The target was the DNA-directed RNA polymerase subunit beta from Nocardia, or possibly one domain of it: MAGVASTDESCRNPRRRRRDPRHLGSRTATEGYRTVGIAFSSDTVITRCDFYRRCGLPAEIDPSGELITFRTGNIGAITVPSALAAQVRLHLRDRGIDGGPIISHLRSKRWTFVVIPGVPDQWQLEGELFRLNVSVAGAGAEIALPAPTPASAAVRCWVQGPAGRSWPSGATVIEALRSCRSKAAWVIE

The starting binder was a nanobody, numbered here sequentially rather than by an antibody scheme: EVQLLESGGGEVQPGGSLRLSCAASGFTFSNYDMSWYRQAPGKQREWVSTISYKGYAFYAESVKGRFTISRDNAKNTLYLQMSSLRAEDTAVYYCAKPGYANTQVFGGSDLYWGQGTLVTVKP

The two are predicted to dock like this:
């Protein structure tokens, strides 16, 4: 459960104050530098990738060495517009269901739920989801994860980190999404 | 290494038609959603259309009903059939591939682009 590094990935929580002045265990950067990450090995692409693997993600470092990915198969991904995704997250929480690892895509305003596969393969569903800008990754697809590089941090971060999570099935996420869609803004329109 | 090569641009009169092609290589084409973007002089690049890896098509409101996106996975080629062209459609058109399946095709930094093909609709 050494997920300390992942929580500093900088997805802004609107309710958060900007600084926590009391970060226990932190030493000056100079100290960590010199005595070498022997004890406080830095958050590098390599160490972050290892951490994700311990969390159950089949993470790999991409050919550039700067990004971290996984390929779907035993693990799936569903990407949802952030406003709807936030409602889905709350809907699951209200039912005692952990939303699992969730990635925010900062420029596109979408969130990716990392899930256990199980989304029904139905044509009507697929067309409807695509029109809502909801993507269910197919088998063998590459999924981008947050990496501790400026390039990655500029475009994605964790809403919910991967450590200590119970992962929902894809079907559970889709069911929640459809419930949120039919209930909320839709009555107003 | 990803390569995207657009072709089929040219000059047409208003109301005319063109078909753009994008030859793709360096990745498993059939695994990815593919998009067209365009950039008029002095403007930001804007999204035009996306076709999912399963063939579902999606269009910007400004082109809906006039443009048709399609793909041929056997030929690794993306197409854009444009009809009823207007002066406002004048732009360089770009084929785009997302870097990863969960990256946003609209305006994301994780897109690969071709060199573009110029479409000019004469006044």
């Amino acid at each position: 459960m050494a997920g300390v590094a992942s929580t500093d990935e900088s997805c802004r929580n609107p309710r958060r104050r900007r600084r926590d002045p009391r970060h226990l265990g932190s030493r000056t950067a100079t100290e960590g530098y010199r005595t070498v990450g022997i004890a406080f090995s830095s958050d590098t692409v390599i160490t972050r990738c290892d951490f994700y693997r311990r969390c159950g993600l089949p993470a790999e470092i991409d050919p550039s060495g700067e990004l971290i990915t996984f390929r779907t198969g035993n693990i799936g991904a569903i990407t949802v517009p952030s406003a709807l995704a936030a409602q889905v997250r709350l809907h699951l929480r209200d039912r005692g269901i952990d939303g699992g690892p969730i990635i925010s895509h900062l420029r596109s305003k979408r969130w990716t739920f990392v899930v256990i596969p199980g989304v029904p393969d139905q044509w009507q569903l697929e067309g409807e989801l695509f029109r809502l800008n909801v993507s269910v990754a197919g088998a063998g697809a590459e999924i981008a994860l947050p990496a501790p590089t400026p390039a990655s941090a500029a475009v994605r971060c964790w809403v919910q980190g991967p450590a200590g999570r119970s992962w929902p099935s894809g079907a559970t996420v889709i069911e929640a999404l459809r419930s949120c869609r039919s209930k909320a803004a839709w009555v107003i329109e | 290494e990803v390569q995207l090569l657009e072709s089929g641009g040219g000059e047409v009169q208003p109301g005319g038609s063109l078909r753009l092609s994008c030859a793709a290589s360096g990745f498993t084409f059939s695994n990815y959603d593919m998009s067209w973007y365009r950039q008029a002089p002095g403007k930001q690049r804007e999204w035009v259309s996306t076709i999912s890896y399963k063939g579902y098509a999606f269009y910007a409101e400004s082109v809906k009903g006039r443009f048709t996106i399609s793909r041929d996975n056997a030929k690794n080629t993306l197409y854009l059939q444009m009809s009823s062209l207007r002066a406002e459609d004048t732009a360089v058109y770009y084929c785009a591939k997302p870097g990863y399946a969960n990256t946003q095709v609209f305006g994301g930094s994780d897109l690969y682009w071709g060199q573009g093909t110029l479409v000019t609709v004469k006044p």

The site had two main parts. The binder's CDR2 lay against the target helix carrying Glu126 and Phe130, while CDR3 ran along the target strand from Glu142 to Ala144 and reached a basic patch around His105, Arg107, Arg110 and Arg156. All structures and binding outcomes here were computed, not measured. Mutations always refer to the binder, and their contact partners to the target.

Relative to the start, which was the first reference, Asn31Gln, Asn102Thr and Ser109Leu made a poorer predicted binder. Asn102 had been hydrogen-bonded among the target's His105, Thr112 and Ala144, and a branched threonine may have fitted badly there. The candidate could not be placed reliably, so its own contacts offered no explanation.

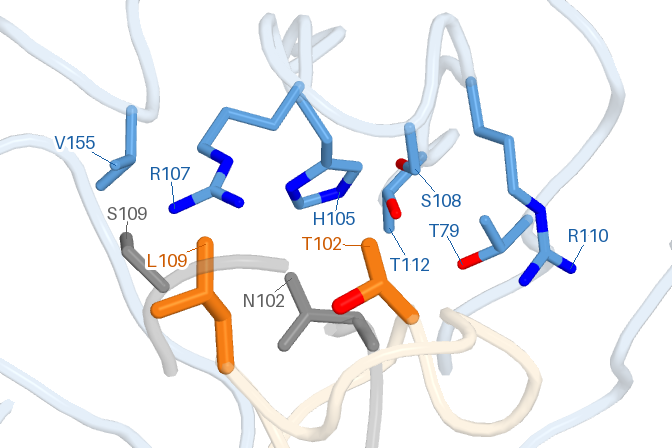
Asn102Thr and Ser109Leu, with old side chains gray, new ones orange, and target residues including His105, Arg107 and Thr112 blue. Here and below, any dashes link polar atoms that lie close in one sampled model; the text follows the consensus of the predictions, so the two can differ.

Tyr53His with Ser109Glu was predicted to benefit binding, and this candidate became the reference. Ser109 had simply rested against the target's Arg107, whereas glutamate formed a salt bridge with Arg156 and a hydrogen bond to His105. An acid in the basic patch plausibly outweighed the loss of Tyr53's hydrogen bonds to the target backbone.

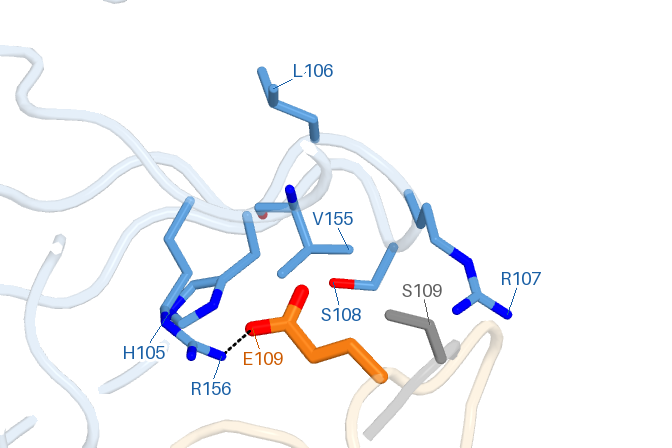
Ser109Glu beside the target's His105, Arg107 and Arg156.

For Tyr56Arg with Gly107Phe, the computed verdict was an equivalent binder, and the reference stayed. Arginine kept the tyrosine's contact with the target's Glu126 and added a hydrogen bond to the Trp123 backbone, while Phe107 found no lasting partner. Polar contacts gained and lost along CDR3 may have cancelled out.

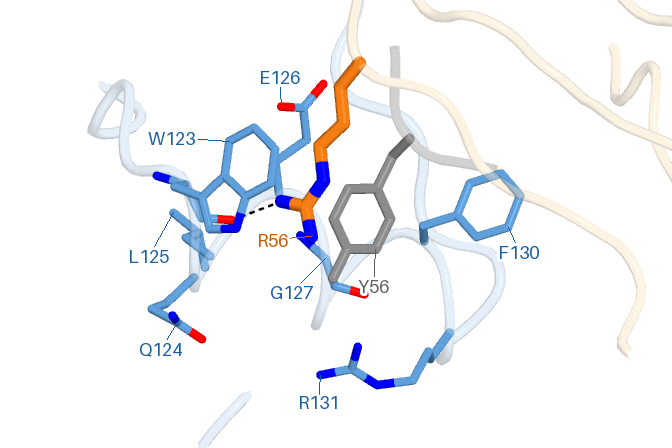
Tyr56Arg with the target's Trp123, Glu126 and Phe130.

Thr103Trp and Glu109Asp made a far poorer predicted binder than the reference, with no dependable placement. The shorter aspartate may have fallen short of the target's His105 and Arg156, or tryptophan may have crowded those same residues, which Thr103 had only grazed.

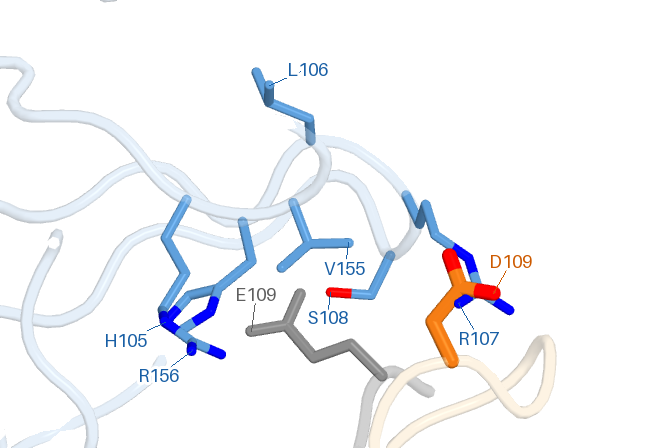
Glu109Asp, laid onto the reference pose, near the target's His105 and Arg156.

Tyr100Leu with Gly108Gln was expected to be detrimental to binding. Tyr100 had spread its ring across the target's Leu67, Thr69 and the Glu142 strand, while Gly108 had no regular partner. Losing the ring seemed the likelier cause, although the candidate's bound geometry was uncertain.

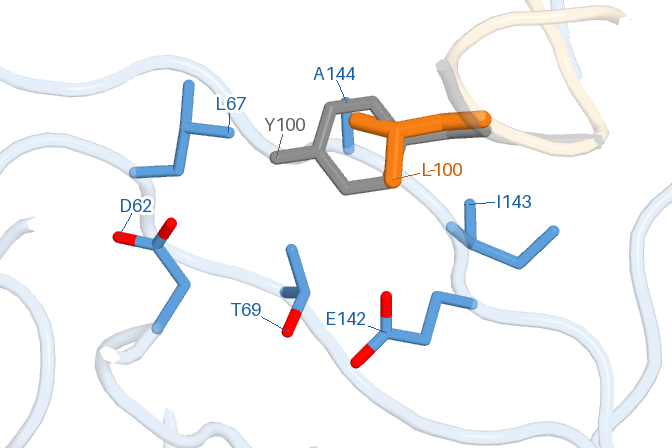
Tyr100Leu with the target's Leu67, Thr69 and Glu142.

For Tyr32Met with Tyr100Asn, the prediction was a severely impaired binder, again without a trustworthy complex. Tyr32 had only brushed the target's Glu142, so I suspected position 100, where a small polar amide could hardly cover the same surface as tyrosine.

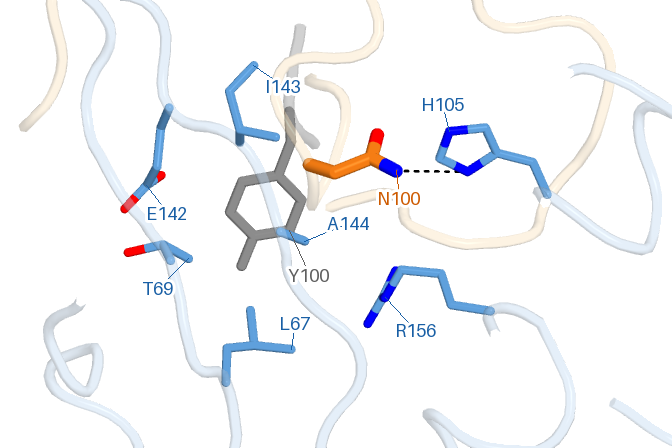
Tyr100Asn near the target's Leu67, Glu142 and Ala144.

Ser52Asn and Gly99Lys made a better predicted binder, which became the reference. Position 52 traded contact with the target's Phe130 for a hydrogen bond to Glu126, and Lys99 brought a positive charge just within reach of Glu142. The binder's Lys54 also regained a salt bridge to Glu126, and its Tyr32 settled against Ala141. Neither mutation could be credited alone.

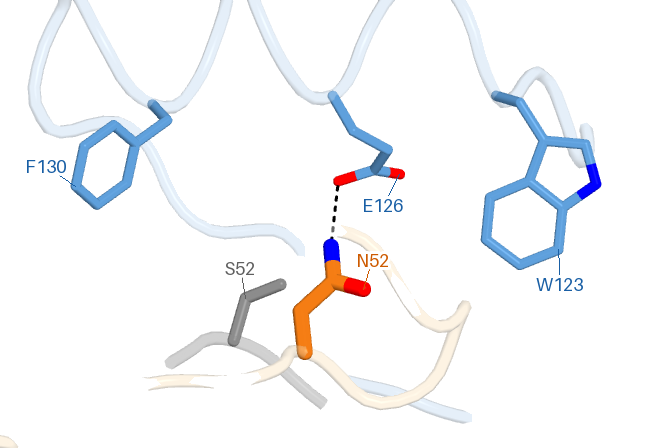
Ser52Asn with the target's Trp123, Glu126 and Phe130.

Tyr32Ala, Asn52Glu and Lys99Ser together were predicted to be highly detrimental. No credible pose emerged, but the old contacts suggested reasons. Alanine removed a side chain that had touched the target's Ala141 and bonded to the Glu142 backbone, and Glu52 would have faced the like charge of Glu126.

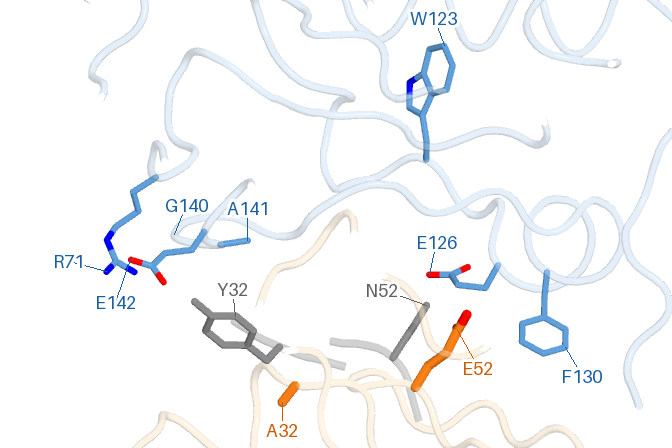
Tyr32Ala and Asn52Glu with the target's Glu126, Ala141 and Glu142.

For Asn31Ser, Asn52Ser and Phe58Ile, the computed verdict was a greatly improved binder, and all three were carried into the new reference. Ser31 kept the hydrogen bond to the target's Ala139 backbone and shifted its contact from Gly140 to Ala141. The restored Ser52 returned to Phe130, Ile58 reached Arg131 as well as Phe130, and the binder's Tyr56 joined them against that ring. A closer fit around Phe130 was a reasonable reading, though Ser31 may have contributed.

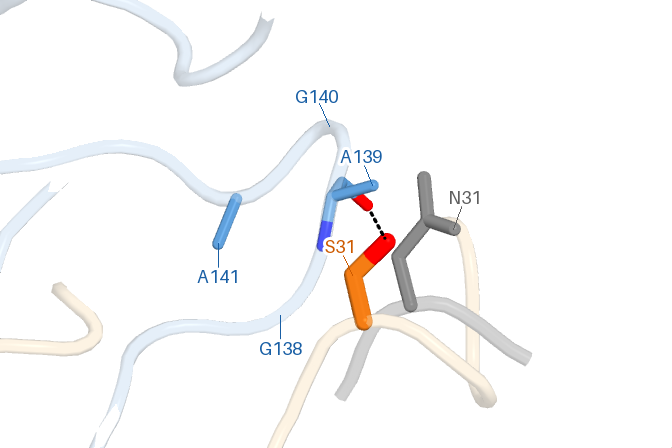
Asn31Ser against target residues Gly138 to Ala141.

Relative to this reference, Ser52Thr and Asn102Phe made a far poorer predicted binder. Phenylalanine found plenty to touch, including the target's Ala77, Thr79 and Val136, but gave up the asparagine's hydrogen bonds to His105 and Ala144. Thr52 also lost contact with Phe130. Added nonpolar contact apparently could not make up for these losses.

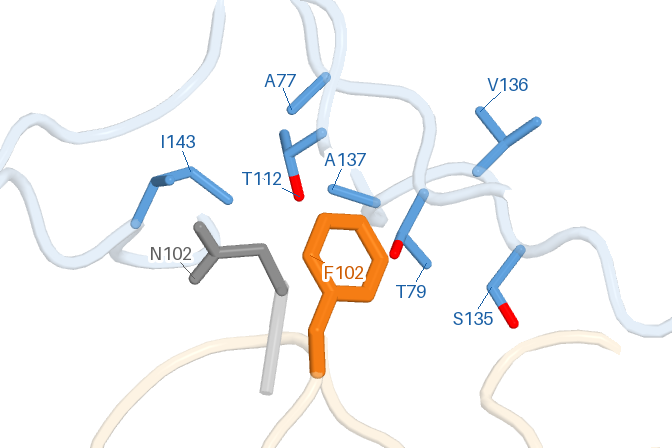
Asn102Phe among the target's Ala77, Thr79, Thr112 and Ile143.

Ser31Arg with Glu109Arg was expected to harm binding. Arg31 sat near the target's Arg71, and Arg109 faced Arg107, which in the current reference was the salt-bridge partner of Glu109. Repulsion at either place could have accounted for the result.

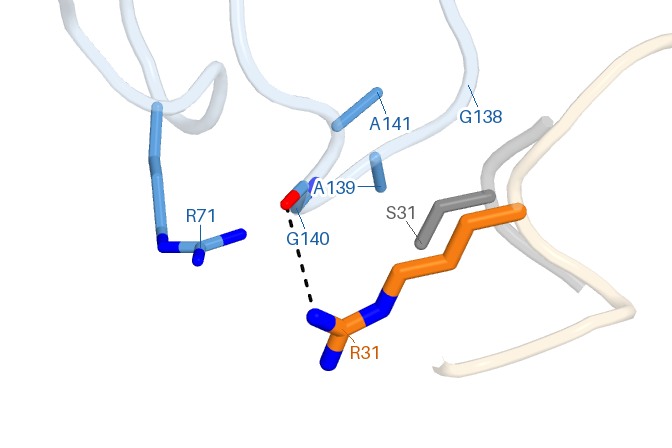
Ser31Arg near the target's Arg71 and Gly140.

The candidate carrying Ser31Trp and Tyr100Asn was modelled as a badly impaired binder. Asn100 hydrogen-bonded to the target's Glu142 but no longer reached Leu67 or Thr69. Trp31 leaned on Gly140 without the serine's bond to Ala139, and the binder's Tyr32 lost its hold on the strand, so both loops probably suffered.

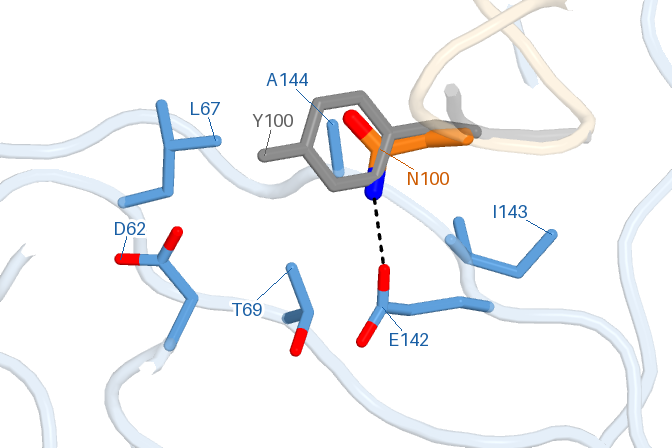
Tyr100Asn with the target's Leu67, Thr69 and Glu142.

Tyr32Trp and Ala57Met made a much poorer binder in the prediction. Tryptophan kept neither of the tyrosine's contacts with the target's Ala141 and Glu142, and the binder's Ser31 came away too. Position 57 stayed marginal, which suggested that the larger ring had unseated CDR1.

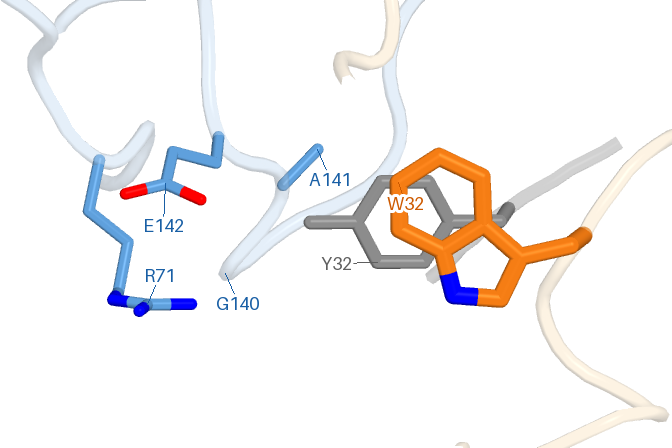
Tyr32Trp beside the target's Ala141 and Glu142.

His53Tyr with Gln104Arg was predicted to weaken binding. In the current reference, His53 hydrogen-bonded to the target backbone at Val136 and Gly138, whereas tyrosine merely lay against that loop. Arg104 lost the glutamine's hydrogen bond to the target's Arg110, understandably for a cation meeting another cation.

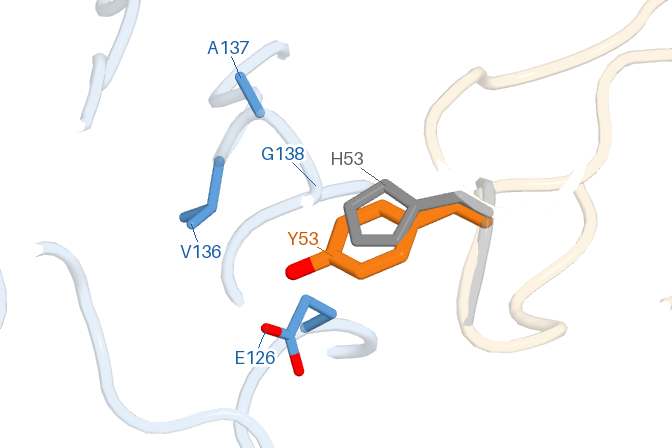
His53Tyr with the target's Val136, Ala137 and Gly138.

For Ser52Thr, Tyr100Arg and Asn102Tyr, the computed verdict was severe impairment. Arg100 gained a salt bridge with the target's Glu142 but left Leu67 and Thr69 and approached the positive Arg156. Tyr102 lost the hydrogen bonds to His105 and Ala144, and Thr52 exchanged Phe130 for Glu126. The new charge pair seemed poor compensation for a disrupted CDR3 fit.

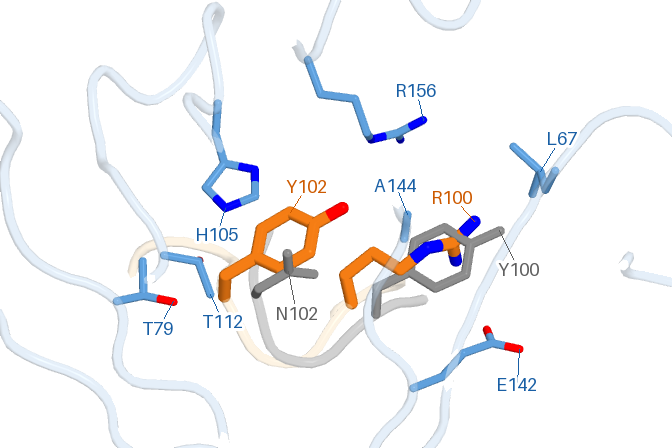
Asn102Tyr and Tyr100Arg with the target's His105, Glu142 and Arg156.

Ser31Asp and Glu109Asp made a far poorer predicted binder than the reference. Asp31 let go of the target's Ala139 and Ala141, and the binder's Tyr32 lost its contacts as well. Asp109 kept the charge but not the salt bridge to Arg107, suggesting that length mattered there.

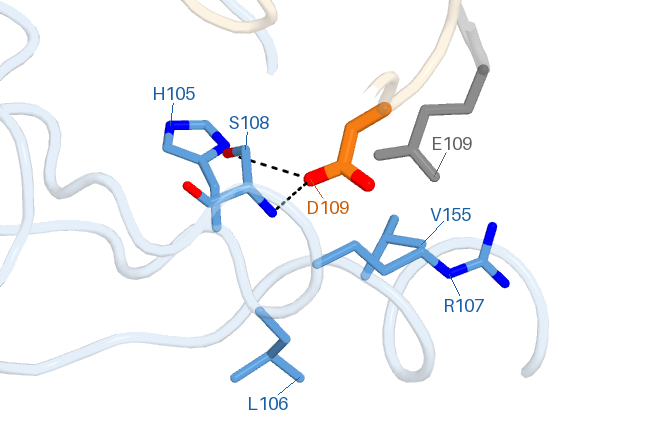
Glu109Asp near the target's His105, Arg107 and Val155.

His53Tyr, Ile58Tyr and Glu109Asp were expected to be strongly detrimental. Tyr53 again lacked the histidine's bonds to the target backbone, and Asp109 only skimmed Arg107. Tyr58 bonded to the target's Glu126 backbone but appeared to displace the binder's Ser52 and Tyr56 from Phe130.

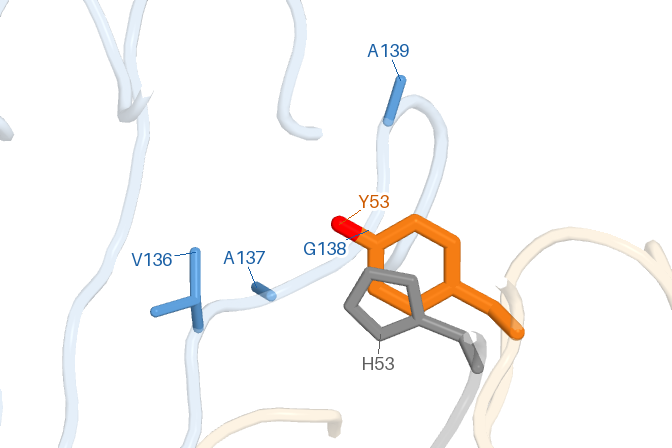
His53Tyr along target residues Val136 to Ala139.

For Asp33Tyr with Tyr56Phe, the prediction was an impaired binder. Tyr33 engaged the target's Phe130, Ser135 and Val136, where aspartate had made only glancing contact. However, Phe56 lost Gly127 and Phe130, and the binder's Lys54 lost its salt bridge. Either the added bulk or the missing hydroxyl may have disturbed CDR2.

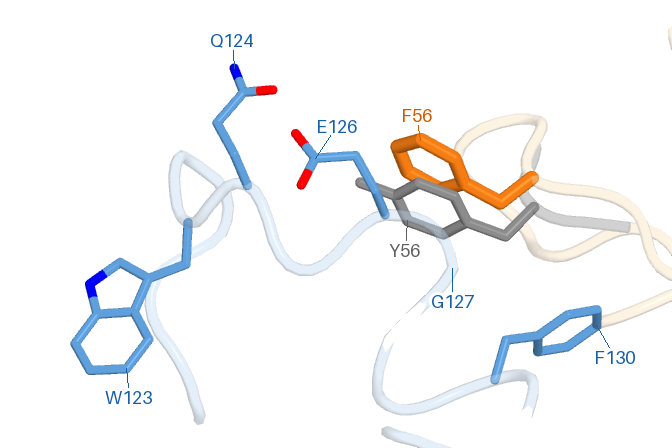
Tyr56Phe with the target's Glu126, Gly127 and Phe130.

The best design overall carried Asn31Ser, Tyr53His, Phe58Ile, Gly99Lys and Ser109Glu. Its interface was modelled with confidence, and it was predicted to bind far better than the start: EVQLLESGGGEVQPGGSLRLSCAASGFTFSSYDMSWYRQAPGKQREWVSTISHKGYAIYAESVKGRFTISRDNAKNTLYLQMSSLRAEDTAVYYCAKPKYANTQVFGGEDLYWGQGTLVTVKP

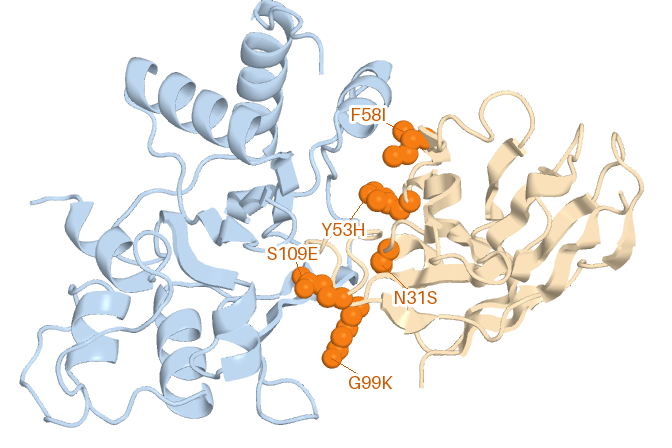
The final complex, with the target pale blue, the binder pale orange, and side chains that differ from the start as orange spheres.

Since mutations always came in groups, the preferences at single positions remained inferences. In the binder's CDR3, the predictions favored a broad aromatic Tyr100 over the target's Leu67 and Thr69, backbone pairing from Ala101 to Glu142, and a compact Asn102 bonding to His105 and Ala144. The target's basic patch was best met by a neutral Gln104 and the acids Glu109 and Asp110.

Elsewhere in the binder, they favored a small Ser52, an aromatic Tyr56 and an aliphatic Ile58 around the target's Phe130, with Lys54 paired to Glu126. Ser31, Tyr32 and His53 supplied hydrogen bonds to exposed target backbone. The predictions went against candidates that put arginine beside the target's arginines, shortened the acid at 109, removed the ring at 100, replaced Tyr32, or added bulk at 31 or 102.